# Tuning a nanobody against a glyoxalase

A cysteine lay among the helices at this binding site, with alanines, leucines and acidic residues for company. The target was a glyoxalase from Actinomycetes, and the binder was a nanobody (VHH). All structures and outcomes here came from computation, and none from measurement.

Target sequence: MTSFAAVSVVTHDMAAAIDFYSCLGLRLASGGPTDDHVEFDGEGVRLMLDTETLISQLDPTWRRPTGGHAIALAFQCSAPAEVDALFEALTTLGAKAKQQPWNAFWGQRYASVLDMDGNQVDLFCPL

Starting nanobody: DVQLQASGGGSVQAGGSLRLSCVASQNISSLYFIGWYRQVPGSQRERVALIIASRMLYAGSVEGRFTISRDNAKNSIYLQMNNLKPEDSAVYYCRALYRESYWGQGTQVTVSS

Predicted structure:
Amino acid sequence: MTSFAAVSVVTHDMAAAIDFYSCLGLRLASGGPTDDHVEFDGEGVRLMLDTETLISQLDPTWRRPTGGHAIALAFQCSAPAEVDALFEALTTLGAKAKQQPWNAFWGQRYASVLDMDGNQVDLFCPL
Amino acid sequence: DVQLQASGGGSVQAGGSLRLSCVASQNISSLYFIGWYRQVPGSQRERVALIIASRMLYAGSVEGRFTISRDNAKNSIYLQMNNLKPEDSAVYYCRALYRESYWGQGTQVTVSS
């Protein structure tokens, strides 16, 4: 039976990526800031971090994508106030703000940041 | 809820040191955002020192003089303040961010010239 098991993020700075994702309810399951491969457990799905060094060894044609973001990672918060709290924590840690917290017309408290590698990460909670 | 109890304030001459303490009512090892803020009457609270995940961040005005630390076994957060200046006089508040923001009551620091 096929299942959705993991998302992998390529990072230029493993320590910074670990700090970022550690705020988001993920449990560091293996590896650390000096390793080329790190895994977080999320409820039913893993988040994997691989260094650019590792990915380039496996695929020498790999290039960091540019342009608009085709994929976003979305994290559901436990309360609307946590959207604002995590937005503050992540941006204070150095993540770039993309959308300040707001009450979206579809009924969610919503915010967006870019992770330390420029990937879109959304925070949300039903109102 | 997280309850925070701040202490360690007092009066000191310029150039002196103080150590602030903040004790949490529950295990702080899972808190990803903890820190110290200060407020002068008539102004907004300003960030002084934070621990976020594995990083320690300081306001430029205190960098090199203040050190934030945590002791998870004692559920405590500390601010070591060295080489104090009159402009460091303020009410200091500890803060924890866990699902929402929790604040301790303030502790007054007064630095005389």
């Amino acid at each position: 039976m096929t299942s959705f098991a993991a998302v992998s993020v390529v990072t230029h700075d493993m320590a910074a990526a670990i700090d970022f994702y550690s705020c988001l309810g993920l449990r560091l399951a293996s590896g650390g800031p000096t390793d080329d491969h790190v895994e977080f457990d999320g409820e039913g799905v893993r988040l994997m971090l691989d260094t650019e060094t590792l990915i380039s060894q496996l695929d020498p044609t790999w290039r960091r994508p540019t342009g608009g973001h085709a994929i976003a990672l979305a994290f559901q918060c436990s309360a609307p106030a946590e959207v604002d709290a995590l937005f503050e924590a992540l941006t204070t840690l150095g993540a770039k703000a993309k959308q300040q917290p707001w009450n979206a017309f579809w009924g969610q408290r919503y915010a967006s940041v870019l992770d330390m590698d420029g990937n879109q990460v959304d925070l949300f909670c039903p109102l | 809820d997280v309850q925070l109890q701040a202490s360690g304030g007092g009066s000191v001459q310029a150039g002196g040191s103080l150590r602030l303490s903040c004790v949490a009512s529950q295990n702080i090892s899972s808190l990803y955002f903890i820190g110290w803020y200060r407020q002068v009457p008539g102004s907004q609270r300003e960030r002084v020192a934070l621990i976020i995940a594995s990083r320690m961040l300081y306001a430029g005005s205190v960098e090199g003089r203040f050190t934030i630390s945590r002791d998870n076994a004692k559920n405590s957060i500390y601010l070591q303040m060295n080489n104090l200046k009159p402009e460091d006089s303020a009410v200091y508040y500890c803060r924890a961010l866990y699902r929402e923001s929790y604040w301790g009551q303030g502790t007054q620091v007064t630095v005389s010239s």

Residues are numbered sequentially along each chain, without an antibody numbering scheme. Mutations always refer to the binder, and each variant was made from the running best.

## 1. R99E

In the binder's CDR3, R99 shared a backbone-to-backbone hydrogen bond with target E82. The R99E variant was predicted to bind worse. No reliable pose emerged, perhaps because the new carboxylate repelled that of E82. The starting design remained the running best.

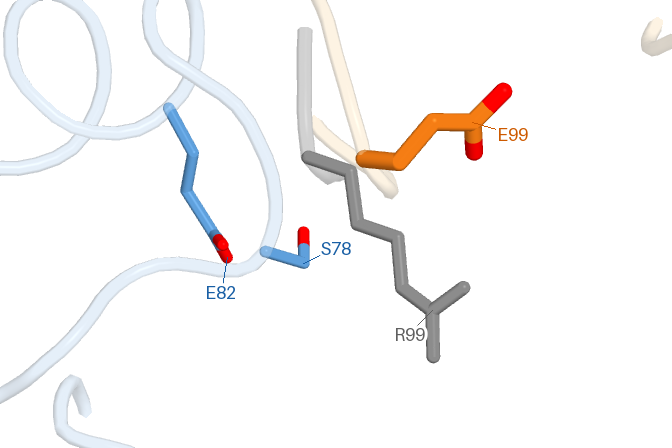
R99E overlaid on the earlier pose near target S78 and E82, with the old side chain gray, the new one orange and target residues blue. The close-ups each come from a single predicted structure, whose polar contacts are dashed; the text counts only contacts that most of the models share.

## 2. F33I

F33, in CDR1, rested against target A89. F33I rendered the binder more potent in the prediction and became the running best. Isoleucine reached both target E88 and A89. Binder Y32 left A89, gaining contact with target A85 and E82, including a hydrogen bond to the latter. Binder A53 loosened from target D19, and R99 lost its backbone bond. The smaller side chain may have let CDR1 settle differently.

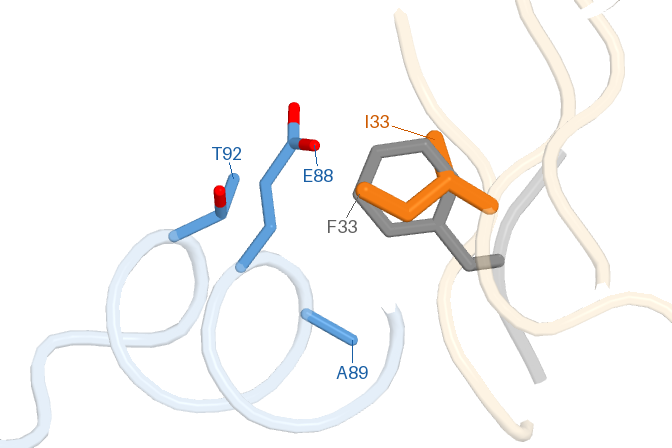
F33I beside target E88, A89 and T92.

## 3. I33K/R55D/R95F

Binder I33 touched target E88 and A89, R55 in CDR2 lay against target L93 and formed a salt bridge with D19, and R95 in CDR3 paired with target E88. Compared with the running best, these mutations produced far looser predicted binding and were dropped. The complex could not be placed with confidence. Removing both salt bridges and charging a packing position were all plausible costs, but could not be separated.

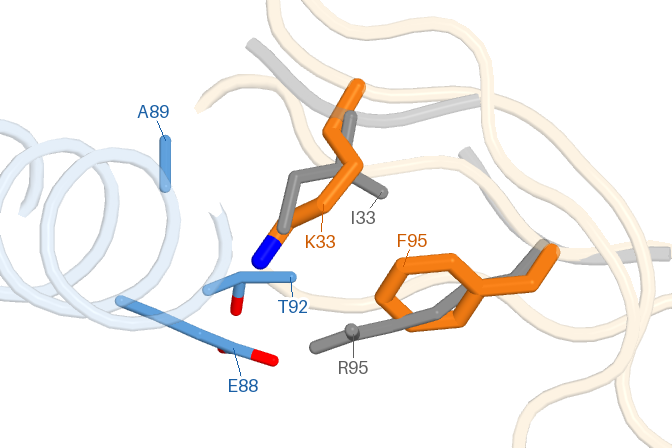
I33K and R95F overlaid on the earlier pose near target E88, A89 and T92.

## 4. R55A

This variant changed only R55, the partner of target D19 and L93. It was expected to bind much worse and was set aside. Its pose was uncertain. Alanine has neither the charge to pair with aspartate nor the length to lie along leucine, which probably explained the loss.

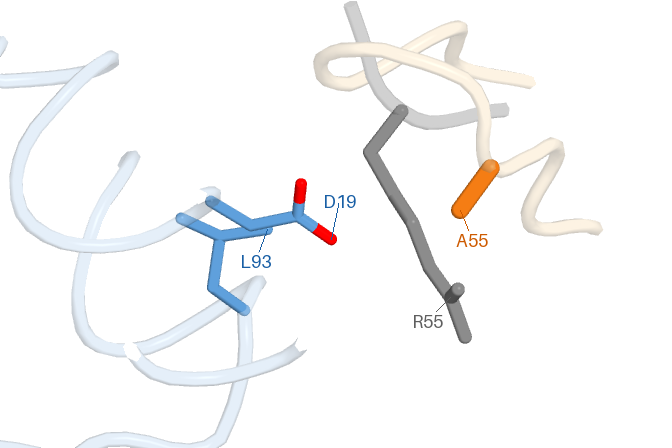
R55A with target D19 and L93.

## 5. Y32N

In CDR1, Y32 hydrogen-bonded to target E82 and nestled against E82, A85 and L86. Y32N rendered the binder far less potent in the model and was not kept. Asparagine only grazed target C23, L86 and A89. Binder I33 lost target E88 and binder Y98 lost target E82, although A53 regained target D19. A short amide apparently could not fill the ring's space.

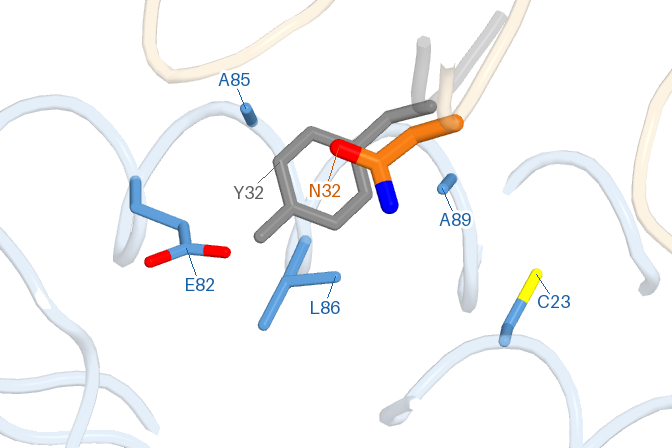
Y32N among target C23, E82, A85, L86 and A89.

## 6. R99A

By now, R99 hydrogen-bonded to target S78, touched A79 and formed a salt bridge with E82. R99A produced tighter predicted binding and became the running best. Alanine merely brushed target A81, E82 and A85, and binder Y98 also let go of E82. The contacts did not explain the gain. One possibility is that a small, neutral residue avoided both the cost of ordering arginine and the repulsion suspected for glutamate.

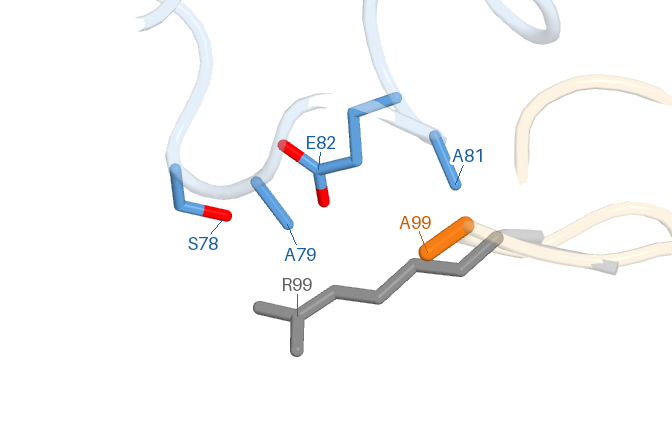
R99A near target S78, A79, A81 and E82.

## 7. S29D/I33F/A53Q

In CDR1, S29 had no consistent target contact, while I33 met target E88 and A89. In CDR2, A53 only skimmed target D19, S22 and C23. The variant was predicted to bind better, and all three mutations were carried forward.

Binder D29 made no steady contact either, and the restored F33 touched the same residues as isoleucine. Q53 packed against target D19, S22, C23 and L93. Binder Y32 regained target A89, and S54 gained hydrogen bonds to target D19, while R55 stopped packing against L93. Glutamine's reach offered a plausible explanation, but no variant isolated it.

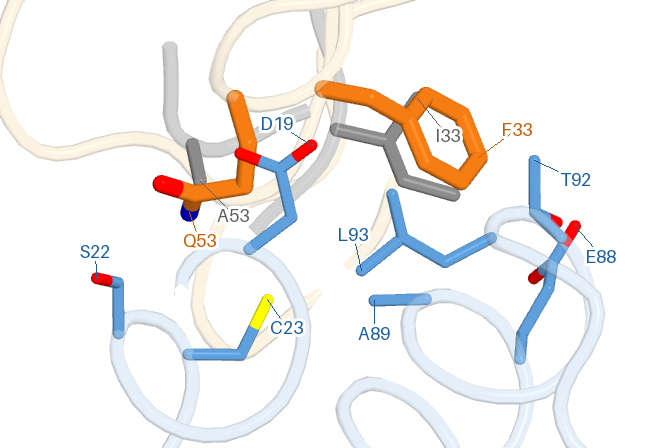
I33F and A53Q with target D19, S22, C23, E88, A89, T92 and L93.

## 8. R55E

R55 now hydrogen-bonded to the backbone of target L93. R55E made the binder much less potent by prediction and was discarded. No dependable pose was found. Glutamate cannot donate a hydrogen bond to a backbone carbonyl and may also have repelled target D19. As with alanine, losing arginine appeared costly.

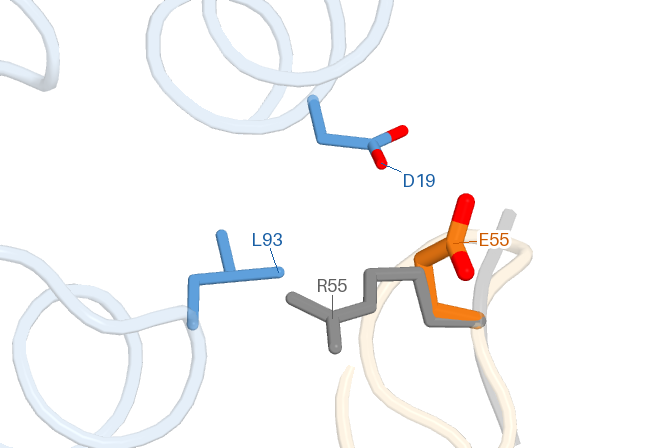
R55E overlaid on the earlier pose near target D19 and L93.

## 9. S54D

S54, in CDR2, hydrogen-bonded to target D19 through both backbone and side chain. Against the running best, S54D produced far looser modelled binding and was not retained. The binder's position was left unresolved. Replacing a hydroxyl with a carboxylate probably set two negative charges face to face.

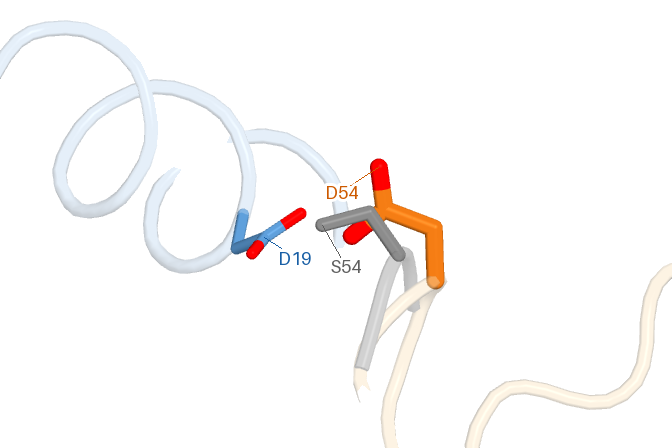
S54D overlaid on the earlier pose beside target D19.

## 10. I52L/Q53L/L97N

In CDR2, I52 lay against target A89, T92 and L93, and Q53 against target D19, S22, C23 and L93. In CDR3, L97 covered target A85 and E88. The variant was predicted to bind far worse and was dropped. It yielded no trustworthy pose. Altered branching at 52, lost polarity at 53 or added polarity at 97 could each have contributed.

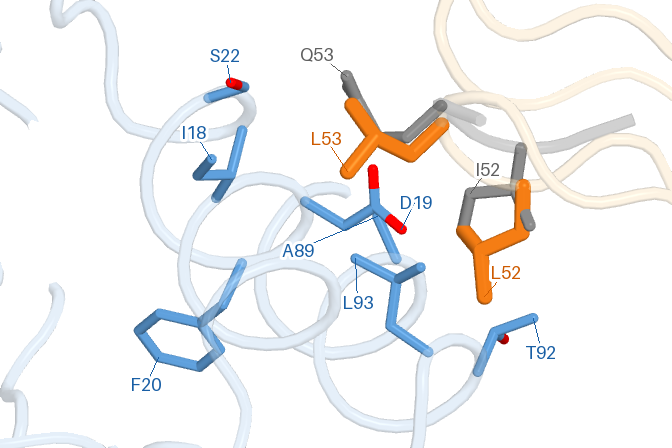
I52L and Q53L overlaid on the earlier pose near target D19, S22, A89, T92 and L93.

## 11. F33R

The ring of F33 leaned on target E88 and A89. F33R rendered the binder far less potent in the prediction, leaving the running best unchanged. Although arginine might have paired with E88, no convincing complex formed. The surface around A89 seemed to prefer a nonpolar partner, such as phenylalanine or isoleucine.

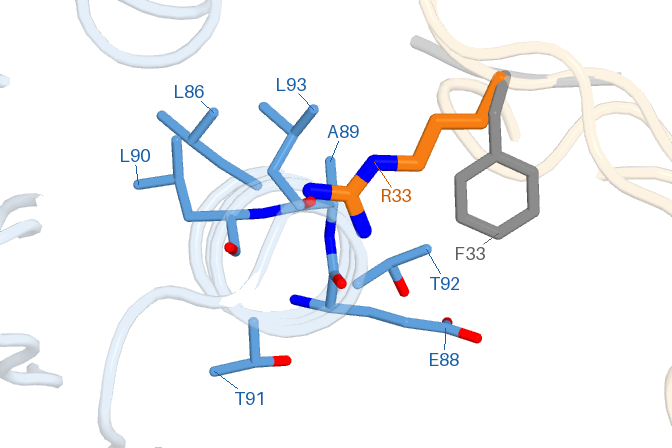
F33R overlaid on the earlier pose near target E88, A89 and T92.

## 12. Y32H

Y32 spanned target C23, E82, A85, L86 and A89 and hydrogen-bonded to E82. Y32H produced much looser computed binding than the running best and was set aside. Its placement was unreliable. Histidine is aromatic, but shorter and more polar, so like asparagine it probably could not cover this patch while reaching E82.

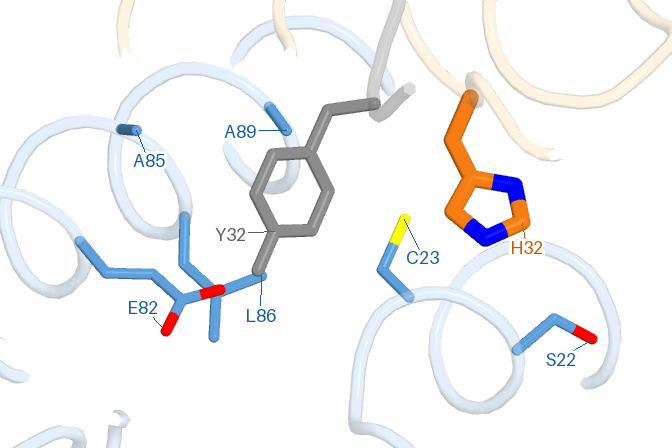
Y32H overlaid on the earlier pose among target C23, E82, A85, L86 and A89.

## 13. F33Q

This mutation returned to F33 and its contacts with target E88 and A89. The F33Q variant was expected to bind far worse and was not kept. The model settled on no clear pose. Since glutamine is neutral, the result suggested that polarity, even without charge, suited this position poorly.

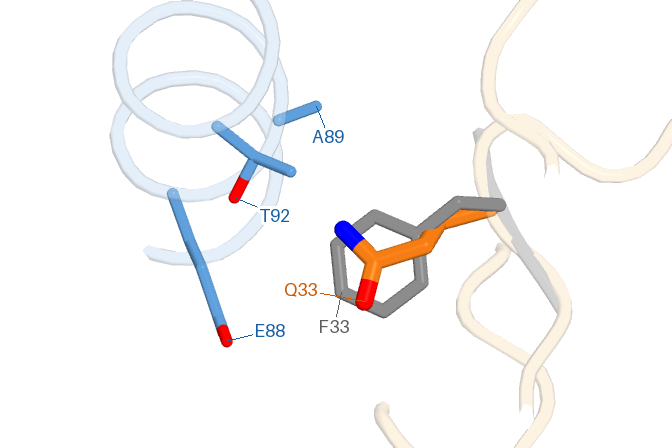
F33Q overlaid on the earlier pose near target E88, A89 and T92.

## 14. L97I

Binder L97 sat against target A85 and E88. L97I left the binder much less potent in the model and was discarded. No firm pose was obtained. Isoleucine matches leucine in size but branches closer to the backbone, so shape probably mattered beyond hydrophobicity alone.

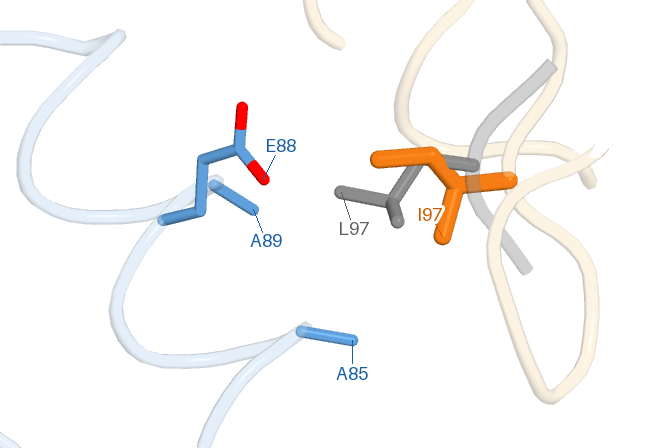
L97I overlaid on the earlier pose near target A85, E88 and A89.

## 15. L57S

L57, in CDR2, made only glancing contact with target T92. Compared with the running best, L57S produced far looser predicted binding and was dropped. The pose became uncertain. So slight a contact did not explain the loss, though leucine may have supported the binder's own loop.

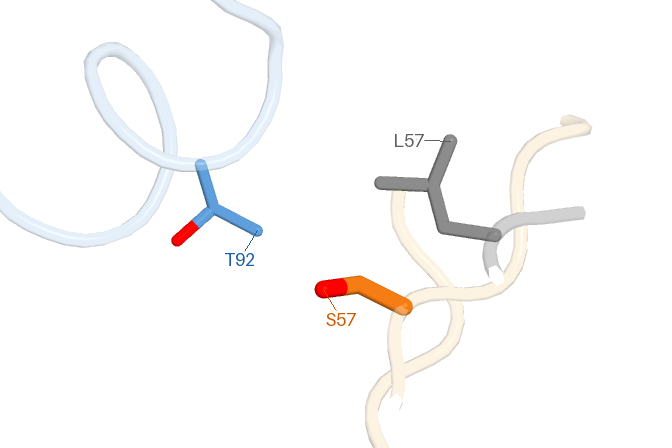
L57S beside target T92.

## 16. I52A/S54N/A99K

Binder I52 packed against target A89, T92 and L93, S54 hydrogen-bonded to target D19, and A99 now rested on target E82. The variant was predicted to bind much worse and was not carried forward. A52 only grazed A89, while N54 and K99 found no steady partners. Lost packing and hydrogen bonds probably contributed, in unknown shares.

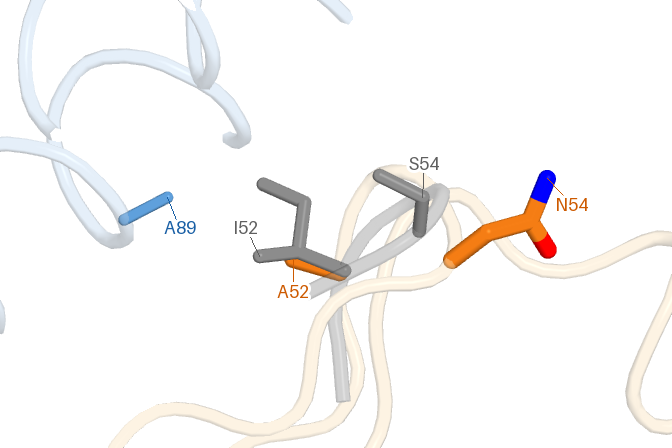
I52A and S54N near target A89, with the old binder overlaid on the new pose.

## 17. Y32S/F33Y/S54R

Binder Y32 covered target C23, E82, A85, L86 and A89, F33 met target E88 and A89, and S54 held target D19. These mutations rendered the binder far less potent by prediction and were dropped. No credible pose resulted. Losing the ring at 32 fitted the earlier results there, but the hydroxyl at 33 and the bulk at 54 could also have hurt.

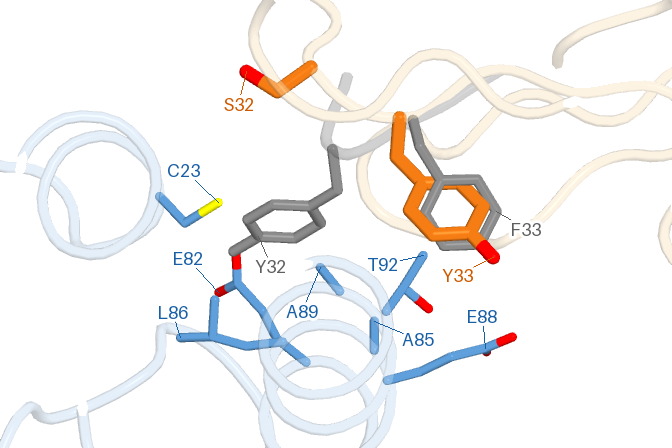
Y32S and F33Y overlaid on the earlier pose near target C23, E82, A85, L86, E88, A89 and T92.

## What this target wants from a binder

The overall best was variant 7, which differed from the start by S29D/A53Q/R99A. It was predicted to bind far better than the starting design, with a confidently modelled interface.

Final nanobody: DVQLQASGGGSVQAGGSLRLSCVASQNIDSLYFIGWYRQVPGSQRERVALIIQSRMLYAGSVEGRFTISRDNAKNSIYLQMNNLKPEDSAVYYCRALYAESYWGQGTQVTVSS

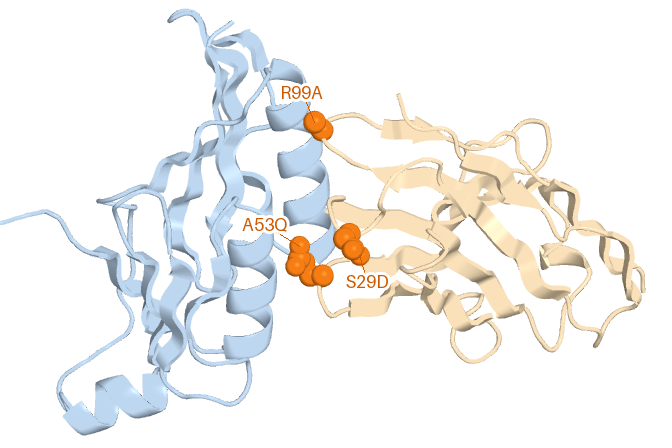
The final complex, with the target pale blue, the binder pale orange and side chains that differ from the start as orange spheres.

The predictions favored nonpolar packing around target A85, L86 and A89, bordered by polar contacts. In the binder, that meant tyrosine at 32, which also reached target E82, phenylalanine or isoleucine at 33, and leucine at 97. Near target D19 and L93, they favored serine at 54 and arginine at 55. Leucine was preferred at 57 despite its slight contact, and alanine at 99.

Binder I52 against target A89, T92 and L93, Q53 across target D19, S22, C23 and L93, and R95 paired with target E88 also carried the interface, though none was mutated alone.

The predictions argued against acidic residues at binder positions 54, 55 and 99, smaller polar residues at 32 or 57, polar residues at 33, and even a change of branching at 97.